# Interface variants of a minibinder against a PadR domain protein

The target is a transcription regulator PadR N-terminal domain-containing protein from an Anaerolineaceae bacterium.

Target sequence: MPGRHFNSRMGRGRGMRLRLIDPIILLSLHQEPAHGYSLMEALNKYGLVQIDISVLYRTLHQMEDMGWVTSFQEQESSQGPPRRVYHITTDGENVLAQYISDLEMRKDAMQRIIGDYQEHIKGNHTD

Starting binder sequence: ELTLAEQLAELSRKNMAKVLEEVAKALEAAEGMPPEERRKVYKRQKNRIKSVLYLAKQRADWLQ

Predicted starting complex, target first:
């Protein structure tokens, strides 16, 4: 019997993007402070090419509200537009470590499945 | 051994307990501060509570 289907606009793809957005943003800011467009490039690097920039800025606002990041208006030159630079905080670093630990737990579960398969087919191998 | 869901729930409970304990200590320490500094402490603790609730939600959503 077919189960539920997911609409690509509303369903499973959206949840996967949200699950990875936070750790990718925090990891990128842990490496160096960044503007929003640099963070979009970081998301794209990990294959999150469907993220609307409005989602990115809403996420950054939530992170600032929770104290994970801070931001400052870059002091503009007389000719350039102002740009907002984001920085990770100590709280953000602690949260990033928690996200990484959670990802490791999921990775370990996947590796267990793979290993069980490999042991299974090794046991079925005939010489 | 705990399932992934049970592991994530346990992490959420431990994180909440730790944060609530730290919030209580910070509020107690703030009693002697000038009003402006007390307001900054209260805002910080509100943000920490928001953070732990948000992370708990992310962990729950991870299982979907």
């Amino acid at each position: 019997m077919p189960g539920r289907h997911f609409n690509s606009r509303m369903g499973r793809g959206r949840g996967m993007r949200l699950r990875l957005i936070d750790p990718i943003i925090l990891l990128s800011l842990h490496q160096e402070p960044a503007h929003g467009y640099s963070l979009m490039e970081a998301l794209n690097k990990y294959g999150l090419v469907q993220i609307d920039i409005s989602v990115l800025y809403r996420t950054l606002h939530q992170m600032e509200d929770m104290g994970w990041v801070t931001s400052f208006q870059e002091q503009e030159s007389s000719q350039g537009p102002p740009r907002r630079v984001y920085h990770i905080t100590t709280d953000g670093e602690n949260v990033l470590a928690q996200y990484i630990s959670d990802l490791e737990m999921r990775k370990d579960a996947m590796q267990r499945i793979i290993g069980d398969y490999q042991e299974h087919i090794k046991g079925n191998h005939t010489d | 051994e705990l399932t992934l869901a049970e592991q994530l729930a346990e992490l959420s409970r431990k994180n909440m307990a730790k944060v609530l304990e730290e919030v209580a200590k910070a509020l107690e320490a703030a009693e002697g501060m000038p009003p402006e500094e007390r307001r900054k402490v209260y805002k910080r603790q509100k943000n920490r509570i928001k953070s732990v609730l948000y992370l708990a939600k992310q962990r729950a959503d991870w299982l979907q």

All structures and binding effects described here are computed predictions, not measurements.

## Leu8Phe/Leu20Gln

Should the binder carry Leu8Phe/Leu20Gln, its affinity is predicted to rise. On binder helix 1, Leu8 only grazes target Asp102 and Met105, whereas the larger phenylalanine rests against both and reaches target Arg106. Position 20 makes no lasting contact as either residue, so the ring is the likelier cause, though it is not tested alone. This variant becomes the template.

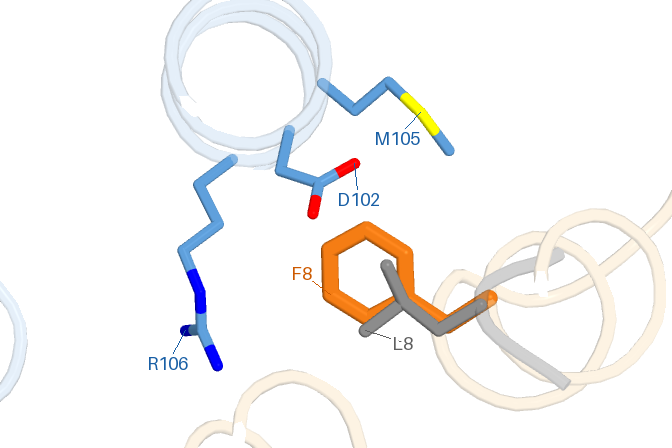
Leu8Phe beside target Asp102, Met105 and Arg106, with the old side chain gray, the new one orange and target residues blue. In every panel, a dashed line is a polar contact in that particular model; the text counts only contacts that most of the models share.

## Trp62Phe

In the Trp62Phe variant, the binder's modelled hold on the target is essentially unchanged. Both rings, near the end of helix 2, lie against target Arg19 and Arg106, suggesting that the smaller one suffices. Binder Asn47 gains a hydrogen bond to the backbone of target Asp65, while binder Phe8 loses Arg106. The template keeps Trp62.

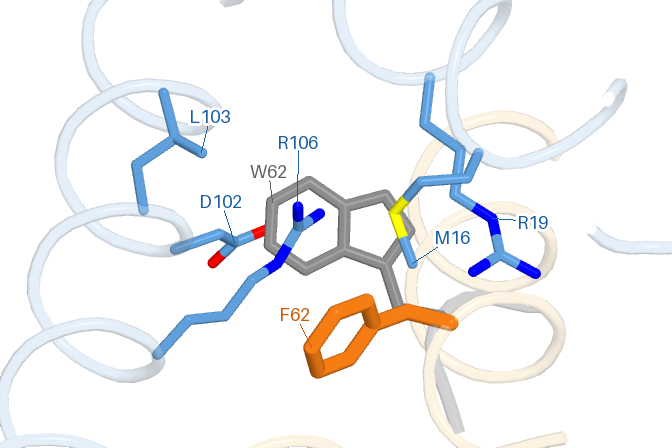
Trp62Phe with target Met16, Arg19, Asp102, Leu103 and Arg106.

## Gln7Asn/Gln58Ala

The Gln7Asn/Gln58Ala variant is predicted to leave the binder less able to bind. Gln7 leans on target Met105, which the shorter asparagine apparently cannot reach. On helix 2, Ala58 settles against target Tyr99, where glutamine only brushed Tyr99 and Arg19. Binder Phe8 also loses target Arg106. Reduced coverage of Met105 may explain the decline, but either swap could contribute. Neither is kept.

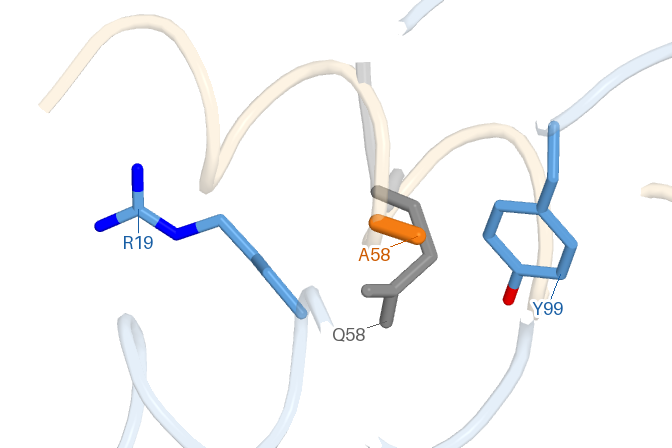
Gln58Ala with target Arg19 and Tyr99.

## Asn15Asp/Arg59Tyr

If Asn15Asp/Arg59Tyr is made, predicted binding goes down sharply. In the template, binder Asn15 and Arg59 both hydrogen-bond to target Gln98, and Arg59 forms a salt bridge with target Asp102. The variant cannot be placed reliably, so its contacts are unknown. Removing a positive charge and adding a negative one near Asp102 is plausibly unfavorable. Both swaps are dropped.

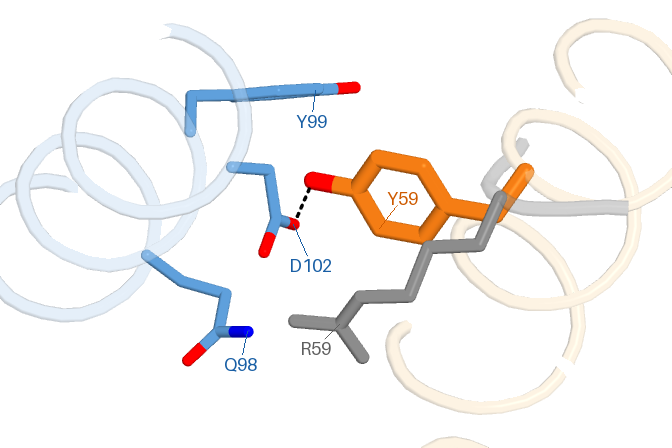
Arg59Tyr with target Gln98, Tyr99 and Asp102.

## Phe8Val/Arg44Ser

Consider Phe8Val/Arg44Ser, which is computed to worsen binding greatly. Valine gives up the ring's coverage of target Asp102 and Arg106 and scarcely reaches Met105. On helix 2, Ser44 loses arginine's salt bridge to target Asp91. Binder Gln7 and Leu55 also part from target Met105 and Gln98, respectively. Weakening separate anchors together probably accounts for the size of the drop, and the template stands.

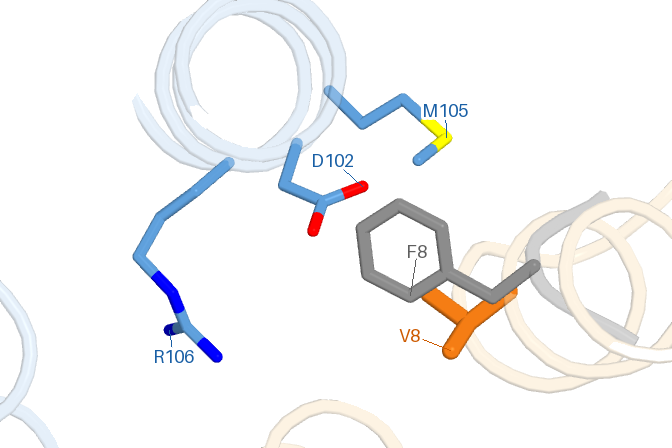
Phe8Val with target Asp102, Met105 and Arg106.

## Asn47Leu/Leu55Ala

Asn47Leu/Leu55Ala seems to hurt predicted binding severely. In the template, binder Asn47 meets target Met66, and Leu55 nestles among target Val95, Gln98 and Tyr99. Alanine would be expected to leave that largely hydrophobic site underfilled, but the variant has no trustworthy modelled position, and the swaps cannot be judged separately. Neither is retained.

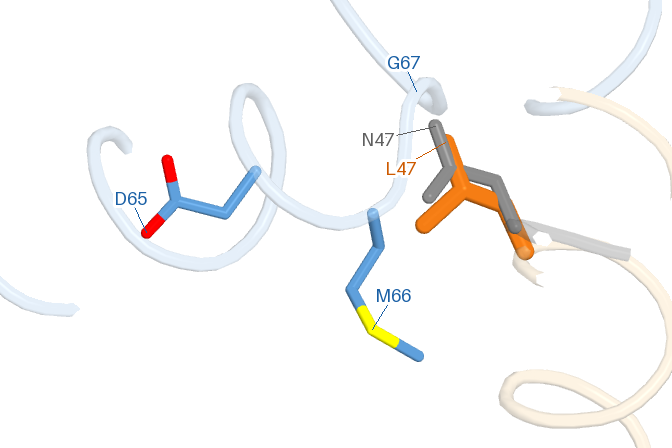
Asn47Leu with target Asp65, Met66 and Gly67.

## Glu1Leu

Should the binder carry Glu1Leu, its predicted affinity holds about steady. The terminal glutamate forms a salt bridge with target Arg112, and leucine finds no replacement partner. Binder Phe8 again loses target Arg106. An ion pair at a presumably mobile chain end appears to contribute little. Glu1 stays.

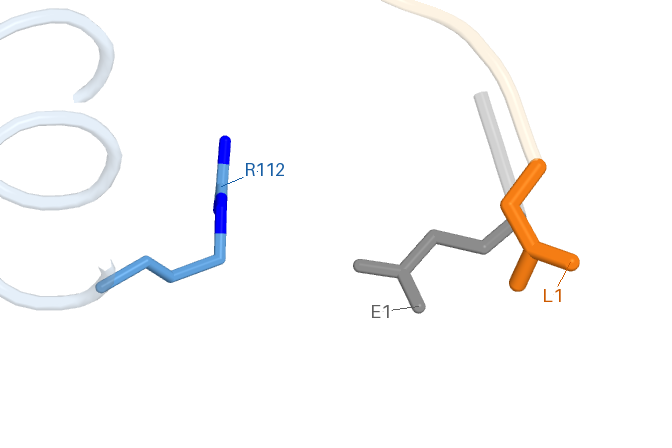
Glu1Leu with target Arg112.

## Asn15Tyr

In the Asn15Tyr variant, the computed hold on the target is much the same. Tyrosine trades asparagine's hydrogen bond to target Gln98 for packing against that residue, and binder Arg48 gains contact with target Asp91. The exchange appears even, suggesting that this hydrogen bond is replaceable. The template keeps Asn15.

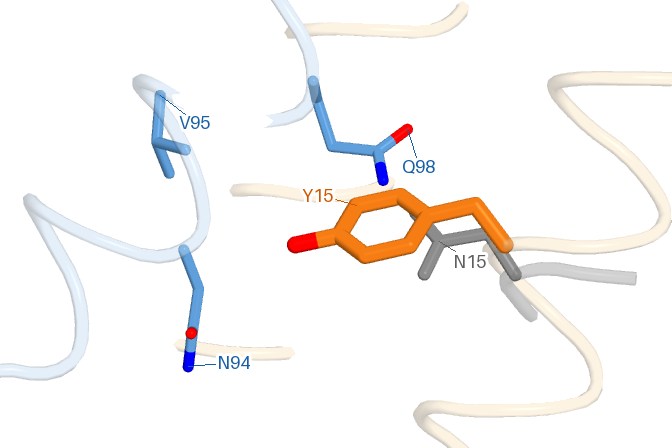
Asn15Tyr with target Asn94, Val95 and Gln98.

## Lys50Arg

The Lys50Arg variant is expected to leave the binder better able to bind. On helix 2, arginine preserves lysine's salt bridge to target Asp65 and adds contact with target Met66. Binder Asn47 also hydrogen-bonds to the Asp65 backbone. The longer side chain and its flat guanidinium group probably help by combining charge pairing with packing. This variant becomes the template.

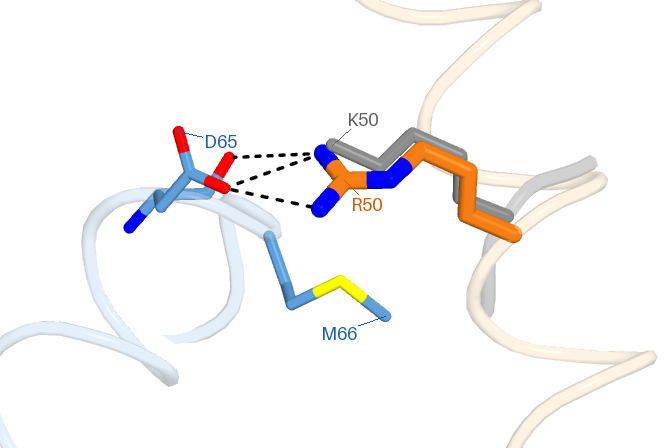
Lys50Arg with target Asp65 and Met66.

## Gln7Phe/Phe8Lys

If Gln7Phe/Phe8Lys is made, modelled binding goes down. Phe7 touches target Met105 as glutamine did, but Lys8 keeps none of the ring's contacts with target Asp102, Met105 and Arg106. The binder shifts: its Leu4 leaves Met105, its Arg59 loses the hydrogen bond to target Gln98, and its Trp62 meets Asp102. A ring at position 7 apparently cannot substitute for one at 8. The template is unchanged.

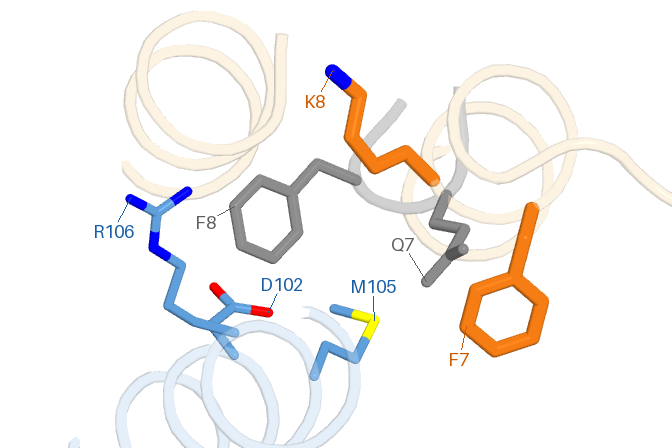
Gln7Phe/Phe8Lys with target Asp102, Met105 and Arg106.

## Leu4Glu/Asp61Phe

Consider Leu4Glu/Asp61Phe, which is predicted to leave binding roughly where it is. Position 4 exchanges hydrophobic contact with target Met105 for a salt bridge to target Arg106. Phe61 lies against target Arg19, whereas Asp61 has no consistent partner in the template. These peripheral positions may be tolerant, or the effects may cancel. Neither swap is adopted.

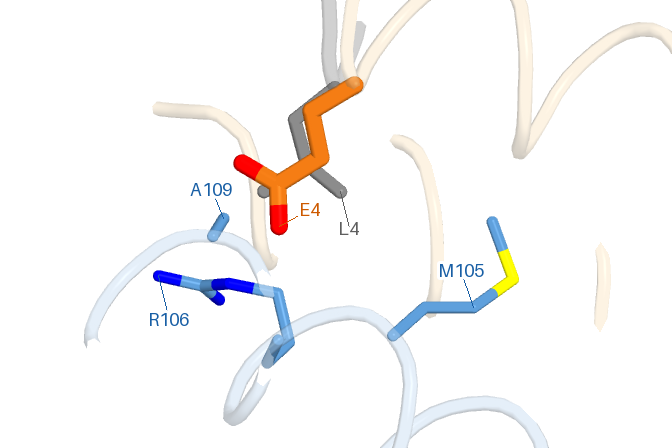
Leu4Glu with target Met105, Arg106 and Ala109.

## Arg44Ile

Arg44Ile seems to hurt binding in the prediction. Isoleucine cannot reproduce arginine's salt bridge with target Asp91 and only skims that residue. Binder Arg48, a helical turn away, pairs with Asp91 instead but apparently does not compensate. This single swap supports a long, positively charged side chain at position 44, and arginine is retained.

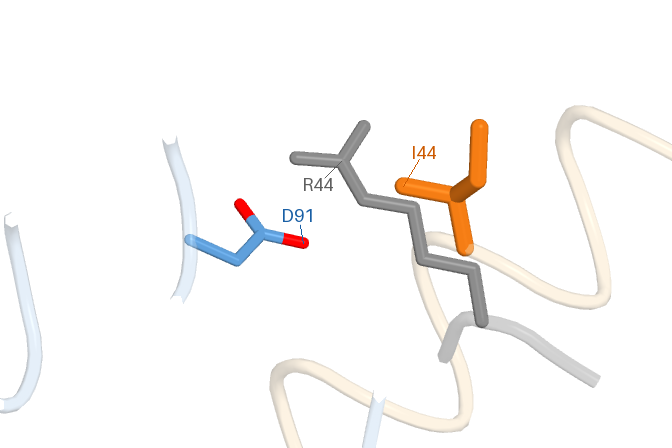
Arg44Ile with target Asp91.

## Arg50Lys/Leu55Phe

Should the binder carry Arg50Lys/Leu55Phe, its affinity is expected to fall steeply. Lys50 touches target Met66 but lacks the salt bridge to target Asp65. Phe55 meets target Val95, Gln98 and Tyr99, just as leucine does, and binder Arg48 gains packing and an ion pair with target Asp91. Undoing Lys50Arg likely costs something. The ring may also fit poorly, although the contacts do not show this. Both swaps are discarded.

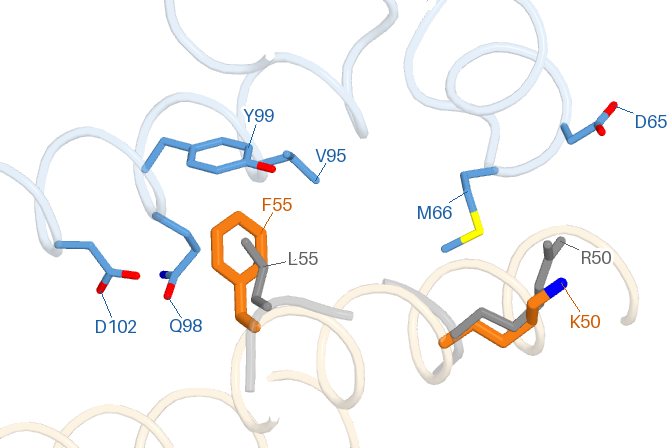
Arg50Lys/Leu55Phe with target Asp65, Met66, Val95, Gln98, Tyr99 and Asp102.

## Tyr54Phe/Trp62Tyr

In the Tyr54Phe/Trp62Tyr variant, the predicted hold on the target is stronger. Phe54 stays against target Trp68 but gives up tyrosine's hydrogen bond to target Asp22 and its contact with Met66. Tyr62 preserves contact with target Arg106. On helix 1, binder Leu11 gains packing against target Ser101 and Met105, and Asn15 against Gln98. The local contacts do not explain the gain, which may reflect better seating of helix 1. Both swaps enter the template.

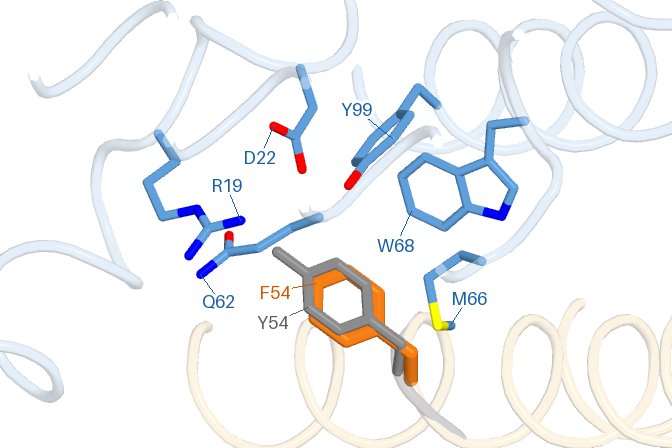
Tyr54Phe with target Arg19, Asp22, Gln62, Met66, Trp68 and Tyr99.

## Leu11Lys/Ser51Tyr

The Leu11Lys/Ser51Tyr variant is predicted to leave the binder far less able to bind. Lys11 replaces leucine's packing against target Ser101 and Met105 with a hydrogen bond to Ser101 and a salt bridge to Asp102. Tyr51 touches target Trp68 and Val95 but loses serine's hydrogen bond to Trp68. Binder Asn15 no longer rests against target Gln98, and Arg48 disengages from target Asp91. Burying a charge or crowding Trp68 could each be responsible. The template stands.

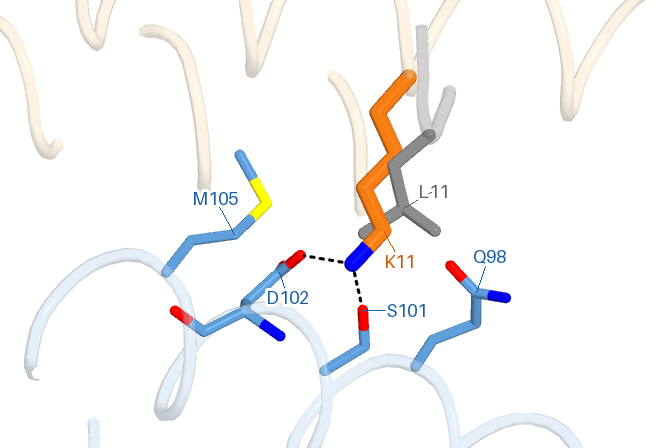
Leu11Lys with target Gln98, Ser101, Asp102 and Met105.

## Glu1His/Asp61Glu

If Glu1His/Asp61Glu is made, computed binding stays about level. Histidine loses the salt bridge to target Arg112. Glu61 forms a backbone hydrogen bond with target Arg19, whereas Asp61 only grazes target Arg17. Both ends of the binder again appear tolerant, and neither swap is kept.

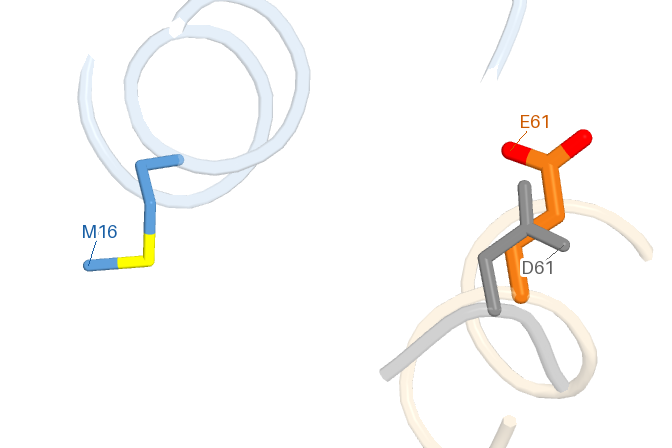
Asp61Glu with target Met16.

## Final design

The best design combines Leu8Phe/Leu20Gln/Lys50Arg/Tyr54Phe/Trp62Tyr. It is predicted to bind far better than the starting binder, and its interface is modelled with confidence.

Final binder sequence: ELTLAEQFAELSRKNMAKVQEEVAKALEAAEGMPPEERRKVYKRQKNRIRSVLFLAKQRADYLQ

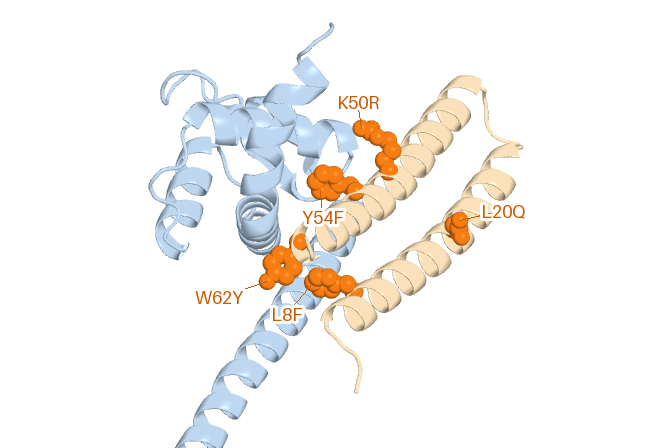
The final complex, with the target pale blue, the binder pale orange and side chains that differ from the start as orange spheres.

## What the target wants from a binder

On binder helix 1, the predictions favor an aromatic ring at position 8 across target Asp102, Met105 and Arg106, with Gln7 and hydrophobic Leu11 also covering Met105. On helix 2, they favor arginines at 44 and 50, facing target Asp91 and Asp65, the clearest preferences because each is tested alone.

Evidence from paired swaps also favors Arg59 opposite target Asp102, Leu55 among target Val95, Gln98 and Tyr99, and small, polar Ser51 with Phe54 at target Trp68. Binder position 62 accommodates each aromatic residue tried beside target Arg106, while positions 1, 4 and 61 appear permissive.

The predictions advise against removing the arginines that face the target's aspartates and, less certainly, against valine or lysine at 8, lysine at 11, aspartate at 15, a bulky ring at 51, or resizing Leu55.